Fitting a nanobody to a chagasin domain

An exposed protein surface that mixes oily and charged side chains poses a chemical dilemma. Covering the oily groups sheds water and is generally favorable, but covering a charge is costly unless a partner replaces that water. The site here is such a mixture: strands and loops in which valine, proline and tryptophan lie among arginines and glutamines. It belongs to a proteinase inhibitor I42 chagasin domain-containing protein from Acidobacteriaceae, and the sequence may cover just one domain.

The target: MSETQLPDHVDLQVNEEVSIVLPSVGLSGYVWQLQQSGNSGVAEAALRREKIEGAGIGRAAPEKLVIHAAAPGKLTLNLALRRPWEHDSAPLQSHTLEIDVT

The starting binder, a 121-residue nanobody: QVQLVETGGGSVQAGDSLTLSCAASERISDDYVVGWYRQVPGKEREPVAALIWDYGYTNYADSVEGRFTISRDNAKNTMYLRMSSLKPEDTAVYYCAAMDLNEPNWRFDYWGQGTQVTVSS

Modelled complex:
């Protein structure tokens, strides 16, 4: 679980879009929380969560981080894997992603 | 603002089943977490069950796992808590609550007024 394939840096040109599949722990209720710091005009970042047909307790859904580069500059994304109803708890995993747009 | 209204509470005997409903005043989007909490007088509210709307992620308190099921009906804009094998210790006021995952602080901002469930032995 601690071994993830998330990059530490992403280099994009203006108008490029990238989707990064986020690691899943296979545990019920854990979803990625996204927070940005830096100039929000540099890129738009959002999480996309797929619907799961016939999903039961404990089934993980794929989550993707979608980044659309809007203007030259740098942006930091902070990702934390948490259960939303356990907001006082430390995240199960966290990751910092630096975005550089040219 | 989302307003939530619980119904379905009442008095039942141990071993019975009961289903609570929570109707929302406006459509709940895919990125909401909805949940049930309960409160016994003199204690803090405790989580019972939670569901990420339309993604199917669920979580239950250990004390109710295997007995309670949270679900939703998108067309009716309503979530449910089906409670089976009820025990006297399930006696509480049950609240439904909602949280918007797109808000960075992830807080339950919307709460119902509660419905009483009483389980006698």
């Amino acid at each position: 679980m601690s071994e993830t394939q998330l990059p530490d840096h992403v280099d994009l040109q203006v108008n490029e879009e990238v989707s990064i599949v986020l690691p899943s722990v296979g545990l019920s209720g854990y979803v990625w929380q996204l927070q940005q710091s830096g100039n929000s005009g540099v890129a738009e970042a959002a999480l996309r969560r797929e619907k799961i047909e016939g999903a039961g307790i404990g089934r993980a859904a794929p989550e993707k981080l979608v980044i659309h580069a809007a203007a030259p500059g740098k942006l930091t994304l902070n990702l934390a894997l948490r259960r939303p109803w356990e907001h006082d708890s430390a995240p199960l995993q966290s990751h910092t992603l630096e975005i550089d747009v040219t | 603002q989302v307003q939530l209204v619980e119904t379905g509470g009442g008095s039942v005997q141990a071993g019975d089943s009961l289903t609570l409903s929570c109707a929302a005043s406006e459509r709940i989007s895919d990125d909401y977490v909805v949940g049930w909490y309960r409160q016994v007088p003199g204690k803090e509210r405790e989580p019972v069950a939670a569901l990420i709307w339309d993604y199917g992620y669920t979580n239950y308190a250990d004390s109710v796992e295997g007995r309670f099921t949270i679900s939703r009906d998108n067309a009716k804009n309503t979530m449910y808590l089906r409670m089976s094998s009820l025990k006297p210790e399930d006696t509480a006021v049950y609240y439904c609550a909602a949280m918007d995952l797109n808000e960075p602080n992830w807080r339950f901002d919307y709460w119902g007024q509660g419905t009483q469930v009483t389980v006698s032995s």

Residues are numbered sequentially along each chain, without an antibody numbering scheme. Every structure and outcome here is computed, with the predicted interface scored and nothing measured.

At the start, the binder's CDR3 loop lays Trp106 across the target's Val31, Trp32, Gln33, Arg82 and Pro84. CDR2 meets the target's Trp85, Lys51 and Ala61, while Asp31 in CDR1 forms a salt bridge with the target's Arg49. Each trial edits the binder and is compared with the working design, the best one so far.

1. Y57S and N59K, both in CDR2, are together superior by the score. Tyr57 rests against the target's Ala61, whereas the smaller Ser57 hydrogen-bonds to the target's Ser28 and Gly29 backbone. Lys59 gives up the hydrogen bond from Asn59 to the target's Trp85 but still lies against it. The binder also resettles, bringing its Ile52 onto the target's Pro84 and its Tyr55 onto the target's Val31. Neither edit can be credited alone, and both enter the working design.

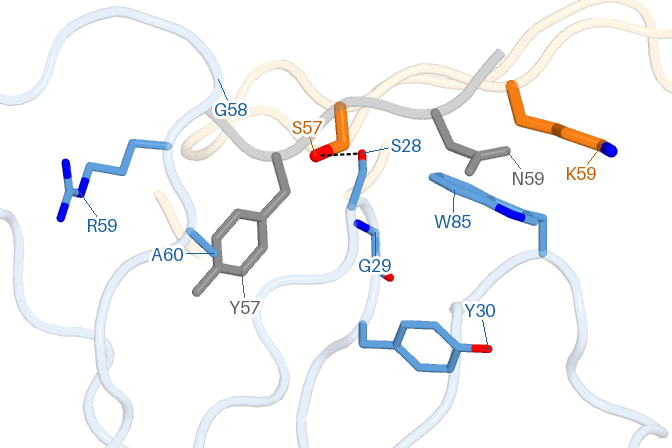
Y57S and N59K near the target's Ser28, Gly29 and Trp85, with old side chains in gray, new ones in orange and target residues in blue. Each close-up shows one of several predicted models, with close polar atoms joined by dashes; some don't hold up in repeat predictions, and the text doesn't count them.

2. S57Y with T58P, in CDR2, proves inferior by the score. Tyrosine covers the target's Ser28, Gly29 and Trp85 but loses the serine's hydrogen bonds, and proline lacks even the faint touch of Thr58 on Trp85. The binder's Asp30 also loses a salt bridge to the target's Lys51, and its Ala50 leaves Trp85. Either edit could be responsible, and neither is kept.

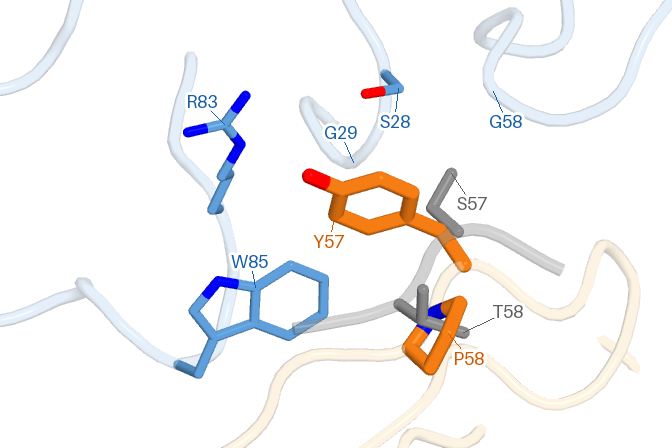
S57Y and T58P beside the target's Ser28, Gly29 and Trp85.

3. T58D alone is inferior by the score. The threonine only grazes the target's Trp85, and aspartate finds no lasting partner. The target's Lys51 trades its salt bridge with the binder's Asp30 for one with Asp54. These contacts do little to explain the decline, and Thr58 stays.

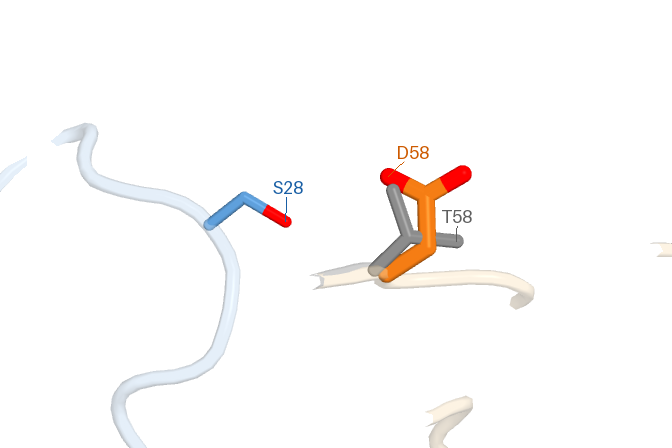
T58D near the target's Ser28, with the old binder laid onto the new pose.

4. With W106T in CDR3, the design is far inferior by the score. Tryptophan spans the target's Val31, Trp32, Gln33, Arg82 and Pro84, and with threonine the binder cannot be placed reliably. A small side chain presumably cannot replace the broad ring system that covers this patch. Trp106 is retained.

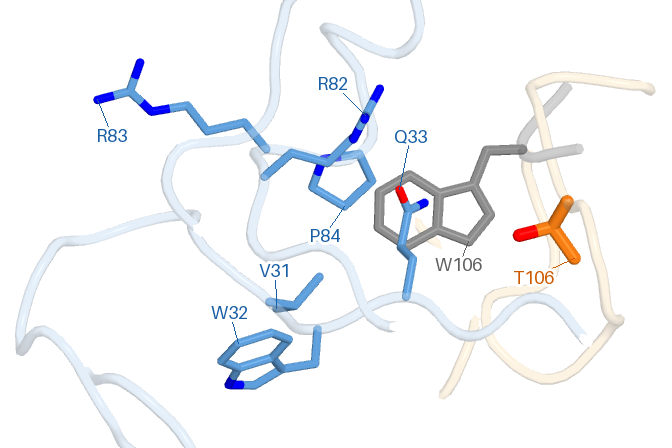
W106T among the target's Val31, Trp32, Gln33, Arg82 and Pro84.

5. Y55L, in CDR2, comes out superior by the score. Tyr55 touches the target's Val31, Ala60 and Ala61 and makes a backbone hydrogen bond with the target's Gly58, while leucine keeps only the Ala60 contact. A compact nonpolar group may sit more easily beside this loop, though the contacts alone do not account for the gain. Leu55 joins the working design.

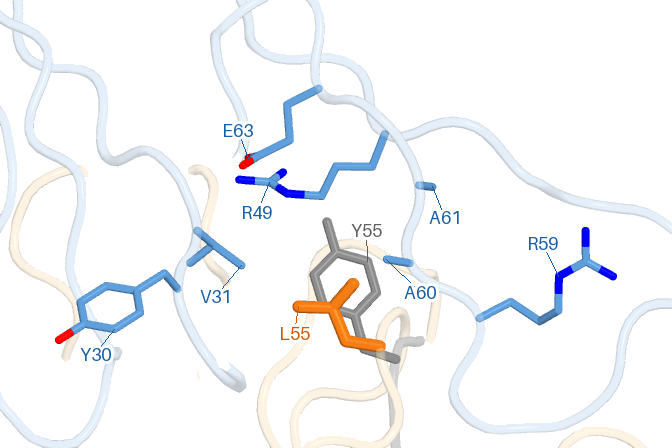
Y55L near the target's Val31, Ala60 and Ala61.

6. Combining D30E in CDR1 with L101F in CDR3 gives a design far inferior by the score. Glu30 loses the contact that Asp30 has with the target's Lys51. Phe101 still meets the target's Val31 and Arg49 but, unlike leucine, misses Pro84. The binder's Leu55 also leaves the target's Ala60, and its Asn102 stops hydrogen-bonding to Arg49. This trial cannot divide the blame, and both edits are dropped.

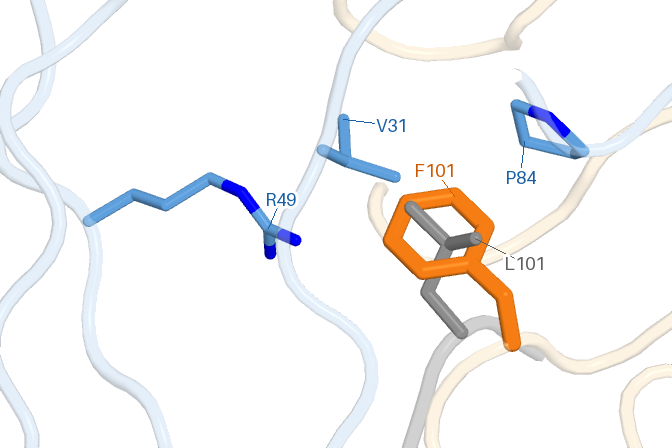
L101F beside the target's Val31, Arg49 and Pro84.

7. By the score, G56H in CDR2 is inferior. Glycine has no regular contact with the target, and histidine merely brushes the target's Ile57, while the binder's Asp30 slips off the target's Lys51. Glycine permits backbone angles that other residues resist, so it may matter for the loop's shape. It stays.

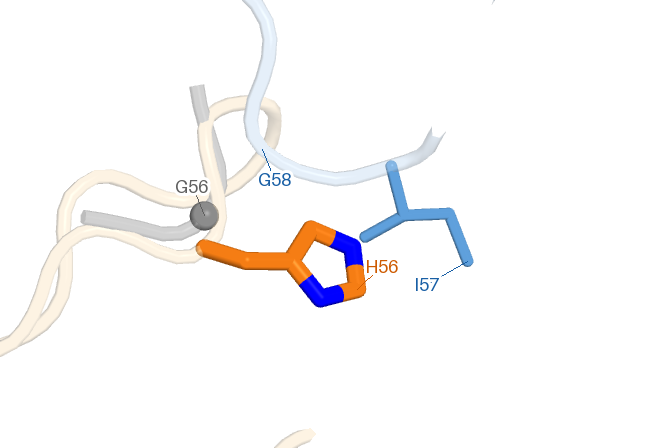
G56H next to the target's Ile57 and Gly58.

8. The CDR2 pair S57K and K59Y is far inferior by the score. Lys57 exchanges the serine's hydrogen bonds for a glancing touch on the target's Tyr30. Tyr59 lies against the target's Trp85, as lysine does. The binder's Val33 gains contact with Trp85, but its Ile52 comes off the target's Pro84. The lost hydrogen bonds are a plausible cause, although the edits are not separated. Both are discarded.

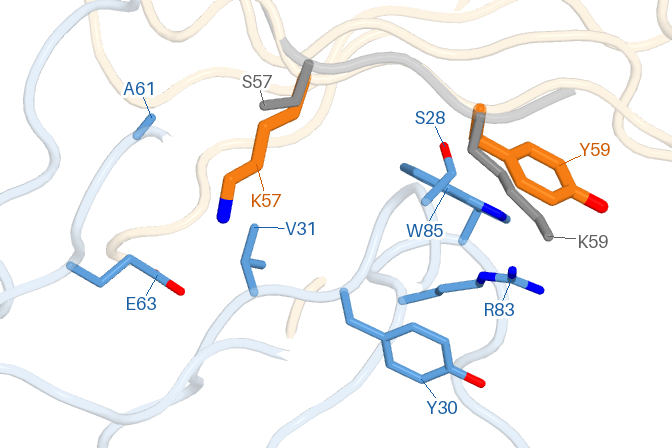
S57K and K59Y near the target's Ser28, Tyr30 and Trp85, with the old binder laid onto the new pose.

9. G56K leaves the design far inferior by the score. Where glycine has no partner, lysine only skims the target's Ser28. Meanwhile the binder's Asp30 and Leu55 lose the target's Lys51 and Ala60, respectively. As with histidine, an added side chain gains almost nothing and seems to unsettle other contacts, so Gly56 remains.

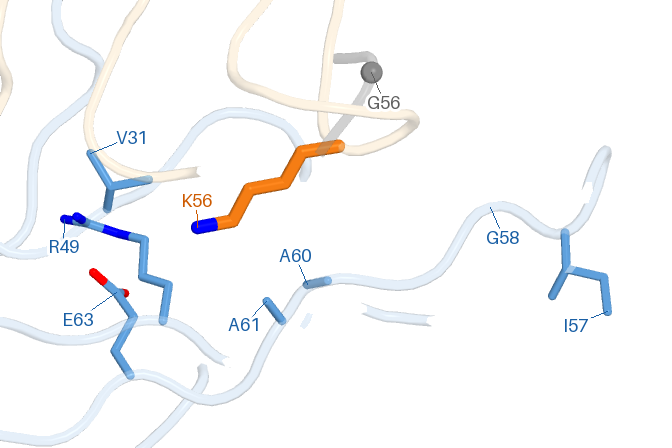
G56K with the target's Ile57, Gly58, Ala60 and Ala61.

10. L101F, now on its own, is far inferior by the score. Leucine nestles against the target's Val31, Arg49 and Pro84, whereas phenylalanine yields no trustworthy placement of the binder. Both are hydrophobic, so the rigid ring may simply be the wrong shape. This edit could by itself account for trial 6, and it is set aside.

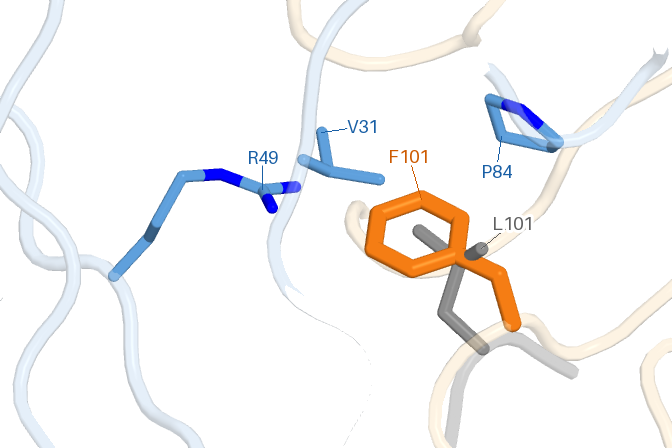
L101F at the target's Val31, Arg49 and Pro84.

11. Made alone, S57Y is inferior by the score. The ring lies over the target's Ser28, Gly29 and Trp85, but the hydrogen bonds to Ser28 and the Gly29 backbone vanish. With no other contact changes apparent, this suggests that a short, well-placed hydroxyl is worth more here than extra covered surface. Ser57 is kept.

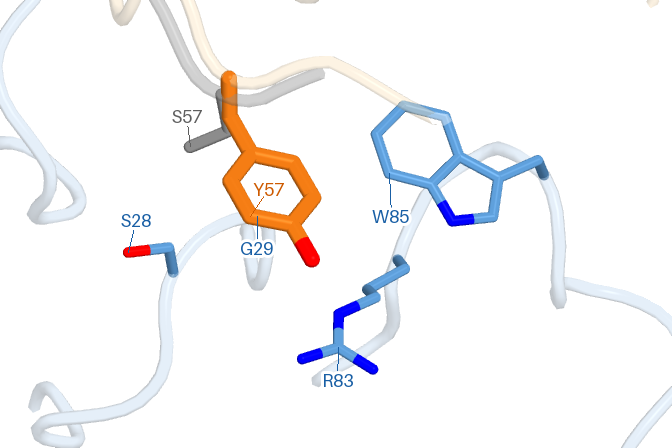
S57Y against the target's Ser28, Gly29 and Trp85.

12. L101T turns out far inferior by the score. In place of leucine's contacts with the target's Val31, Arg49 and Pro84, there is no dependable model of the complex. Threonine is shorter and more polar, and since the larger phenylalanine also fares badly, the spot appears to need a close nonpolar fit. Leu101 stays.

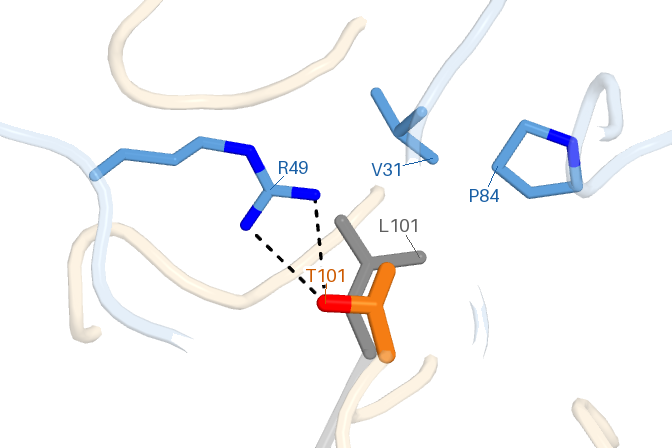
L101T near the target's Val31, Arg49 and Pro84.

13. The score rates T58I inferior. Isoleucine reaches the target's Ile57, a fuller contact than threonine's light touch on Trp85. However, the binder's Leu55 leaves the target's Ala60, its Ser57 loses the bond to the target's Gly29, and its Asn102 loses the bond to the target's Arg49. Given the aspartate result too, threonine may help hold CDR2 in position, and it is retained.

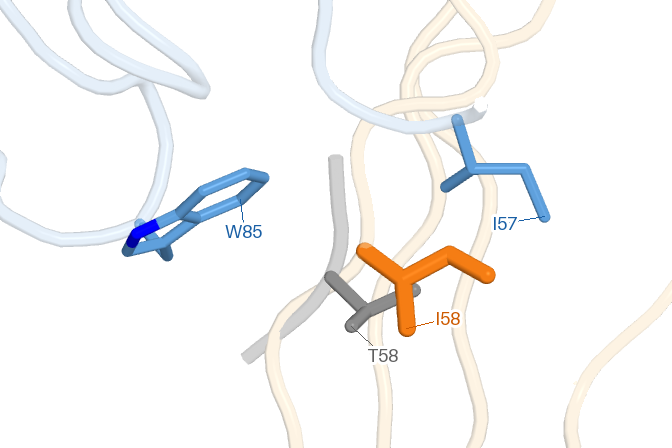
T58I near the target's Ile57 and Trp85.

14. D30Y, in CDR1, is inferior by the score. Aspartate touches the target's Lys51, while tyrosine leans on the target's Arg49 and hydrogen-bonds to its backbone. The binder's Leu101 and Asn102 both lose their hold on that arginine, so the new contact may come at CDR3's expense. The edit is not adopted.

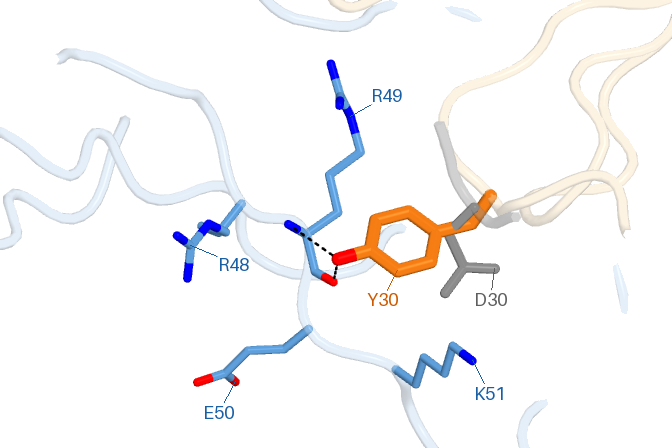
D30Y beside the target's Arg49 and Lys51.

15. D31L, also in CDR1, is superior by the score. Aspartate's salt bridge with the target's Arg49 gives way to leucine resting on the target's Leu47 and Arg48. The binder's Asp54 takes over the bridge, and its Leu55 also meets Arg49. The binder's Asn102 moves its hydrogen bond from Arg49 to the Leu47 backbone, its Leu101 leaves Arg49, and its Asp30 leaves the target's Lys51. The benefit probably comes from adding nonpolar contact while the arginine still has a counter-charge. Leu31 is carried forward.

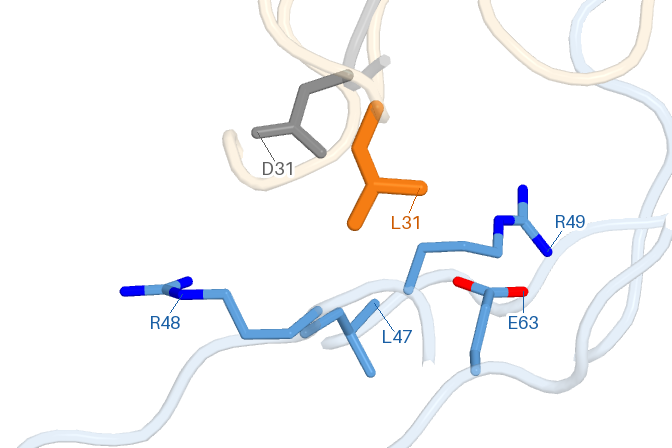
D31L with the target's Leu47, Arg48 and Arg49.

16. Together, D30E in CDR1 and D54R in CDR2 are far inferior by the score. Glu30 makes fuller contact with the target's Arg49 than Asp30 does. Arg54 hydrogen-bonds to the target's Ala61 backbone, but it replaces the salt bridge to Arg49 with like charges side by side. The binder's Leu31, Ile52 and Leu55 lose the target's Arg48, Val31 and Arg49, respectively. Charge reversal is a likely culprit, though it is not tested alone. Neither edit is kept.

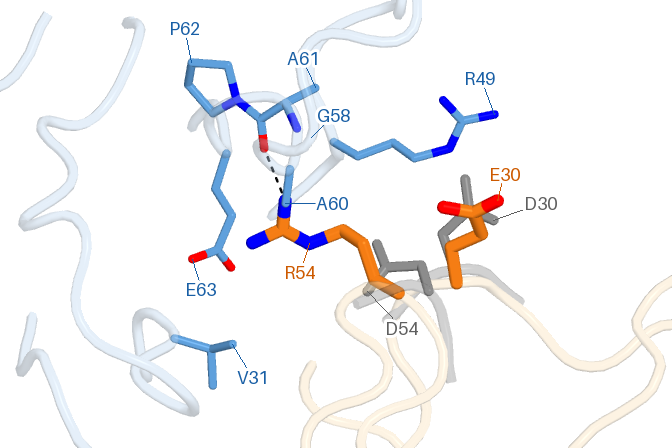
D54R and D30E around the target's Arg49 and Ala61.

17. L101E is far inferior by the score. Leucine now sits against the target's Val31 and Pro84, and glutamate leaves the binder's position uncertain. A carboxylate would be costly to bury against these nonpolar groups. Along with phenylalanine and threonine, this points to a need for both leucine's shape and its oily character, and Leu101 remains.

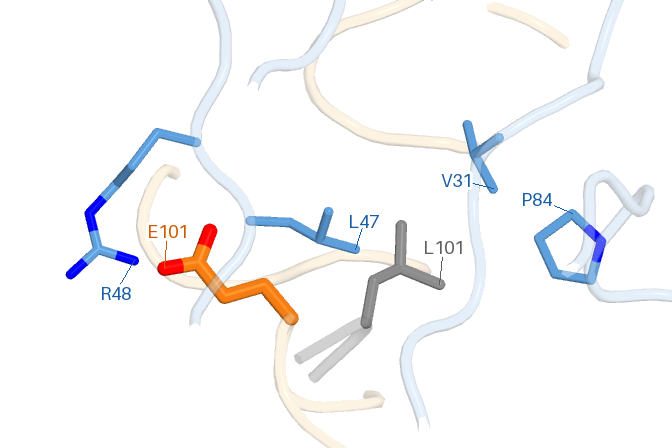
L101E near the target's Val31 and Pro84, with the variant laid onto the earlier design's pose.

18. S57Y, tried with Leu31 in place, is inferior by the score. Tyrosine again touches the target's Ser28 and Gly29 without the serine's hydrogen bonds, and the binder's Ile52 loses the target's Val31. The preference for serine thus holds after the rearrangement around the target's Arg49, and the working design is unchanged.

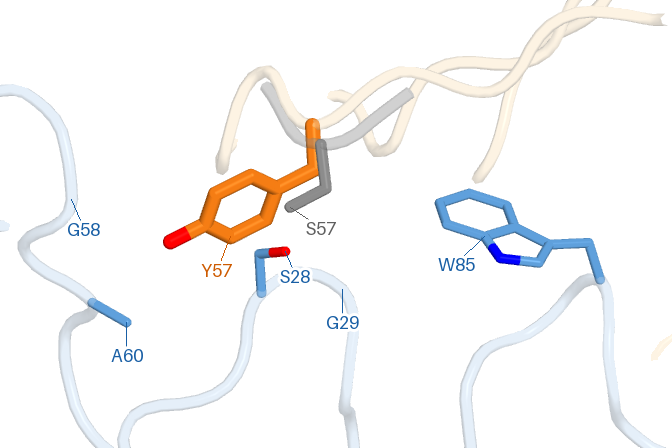
S57Y beside the target's Ser28, Gly29 and Trp85.

The best design overall is the one from trial 15, carrying D31L, Y55L, Y57S and N59K. It is far superior to the start by the score, although its predicted interface is only moderately confident.

Its sequence: QVQLVETGGGSVQAGDSLTLSCAASERISDLYVVGWYRQVPGKEREPVAALIWDLGSTKYADSVEGRFTISRDNAKNTMYLRMSSLKPEDTAVYYCAAMDLNEPNWRFDYWGQGTQVTVSS

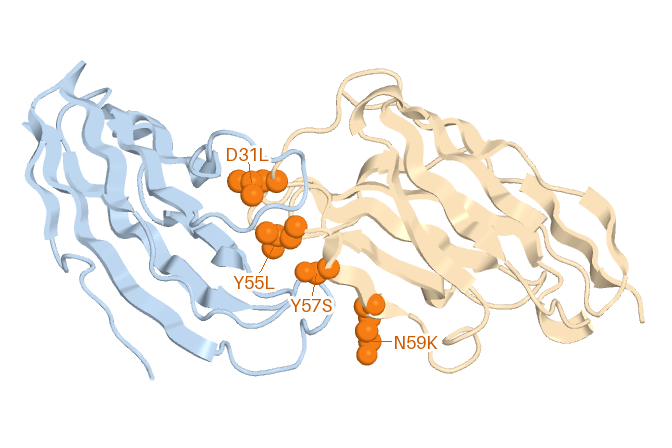
The whole final complex, with the target in pale blue, the binder in pale orange and side chains that differ from the start as orange spheres.

For this target, the predictions favor a close nonpolar fit over its Val31, Pro84 and Trp85. On the binder, that means a broad aromatic Trp106 and a branched aliphatic Leu101, supported by Val33, Ala50 and Ile52. The binder's Lys59 lies along Trp85, though its own contribution is never isolated, and its Pro104 backbone hydrogen-bonds to the target's Gln33 and Gln35.

Around that core, the predictions favor a small hydroxyl at binder position 57 for the target's Ser28 and Gly29, and leucines at binder positions 31 and 55 along the target's strand from Leu47 to Arg49. The binder's Asn102 bonds to that strand's backbone, and an acid at binder position 54 appears useful for pairing with Arg49.

The binder changes they disfavor are shrinking Trp106, putting an aromatic, polar or acidic residue at 101, adding bulk at 57, and replacing Gly56 or Thr58, which make little contact but may shape CDR2. Tyrosine at 30 and, less certainly, a positive charge at 54 are also best avoided.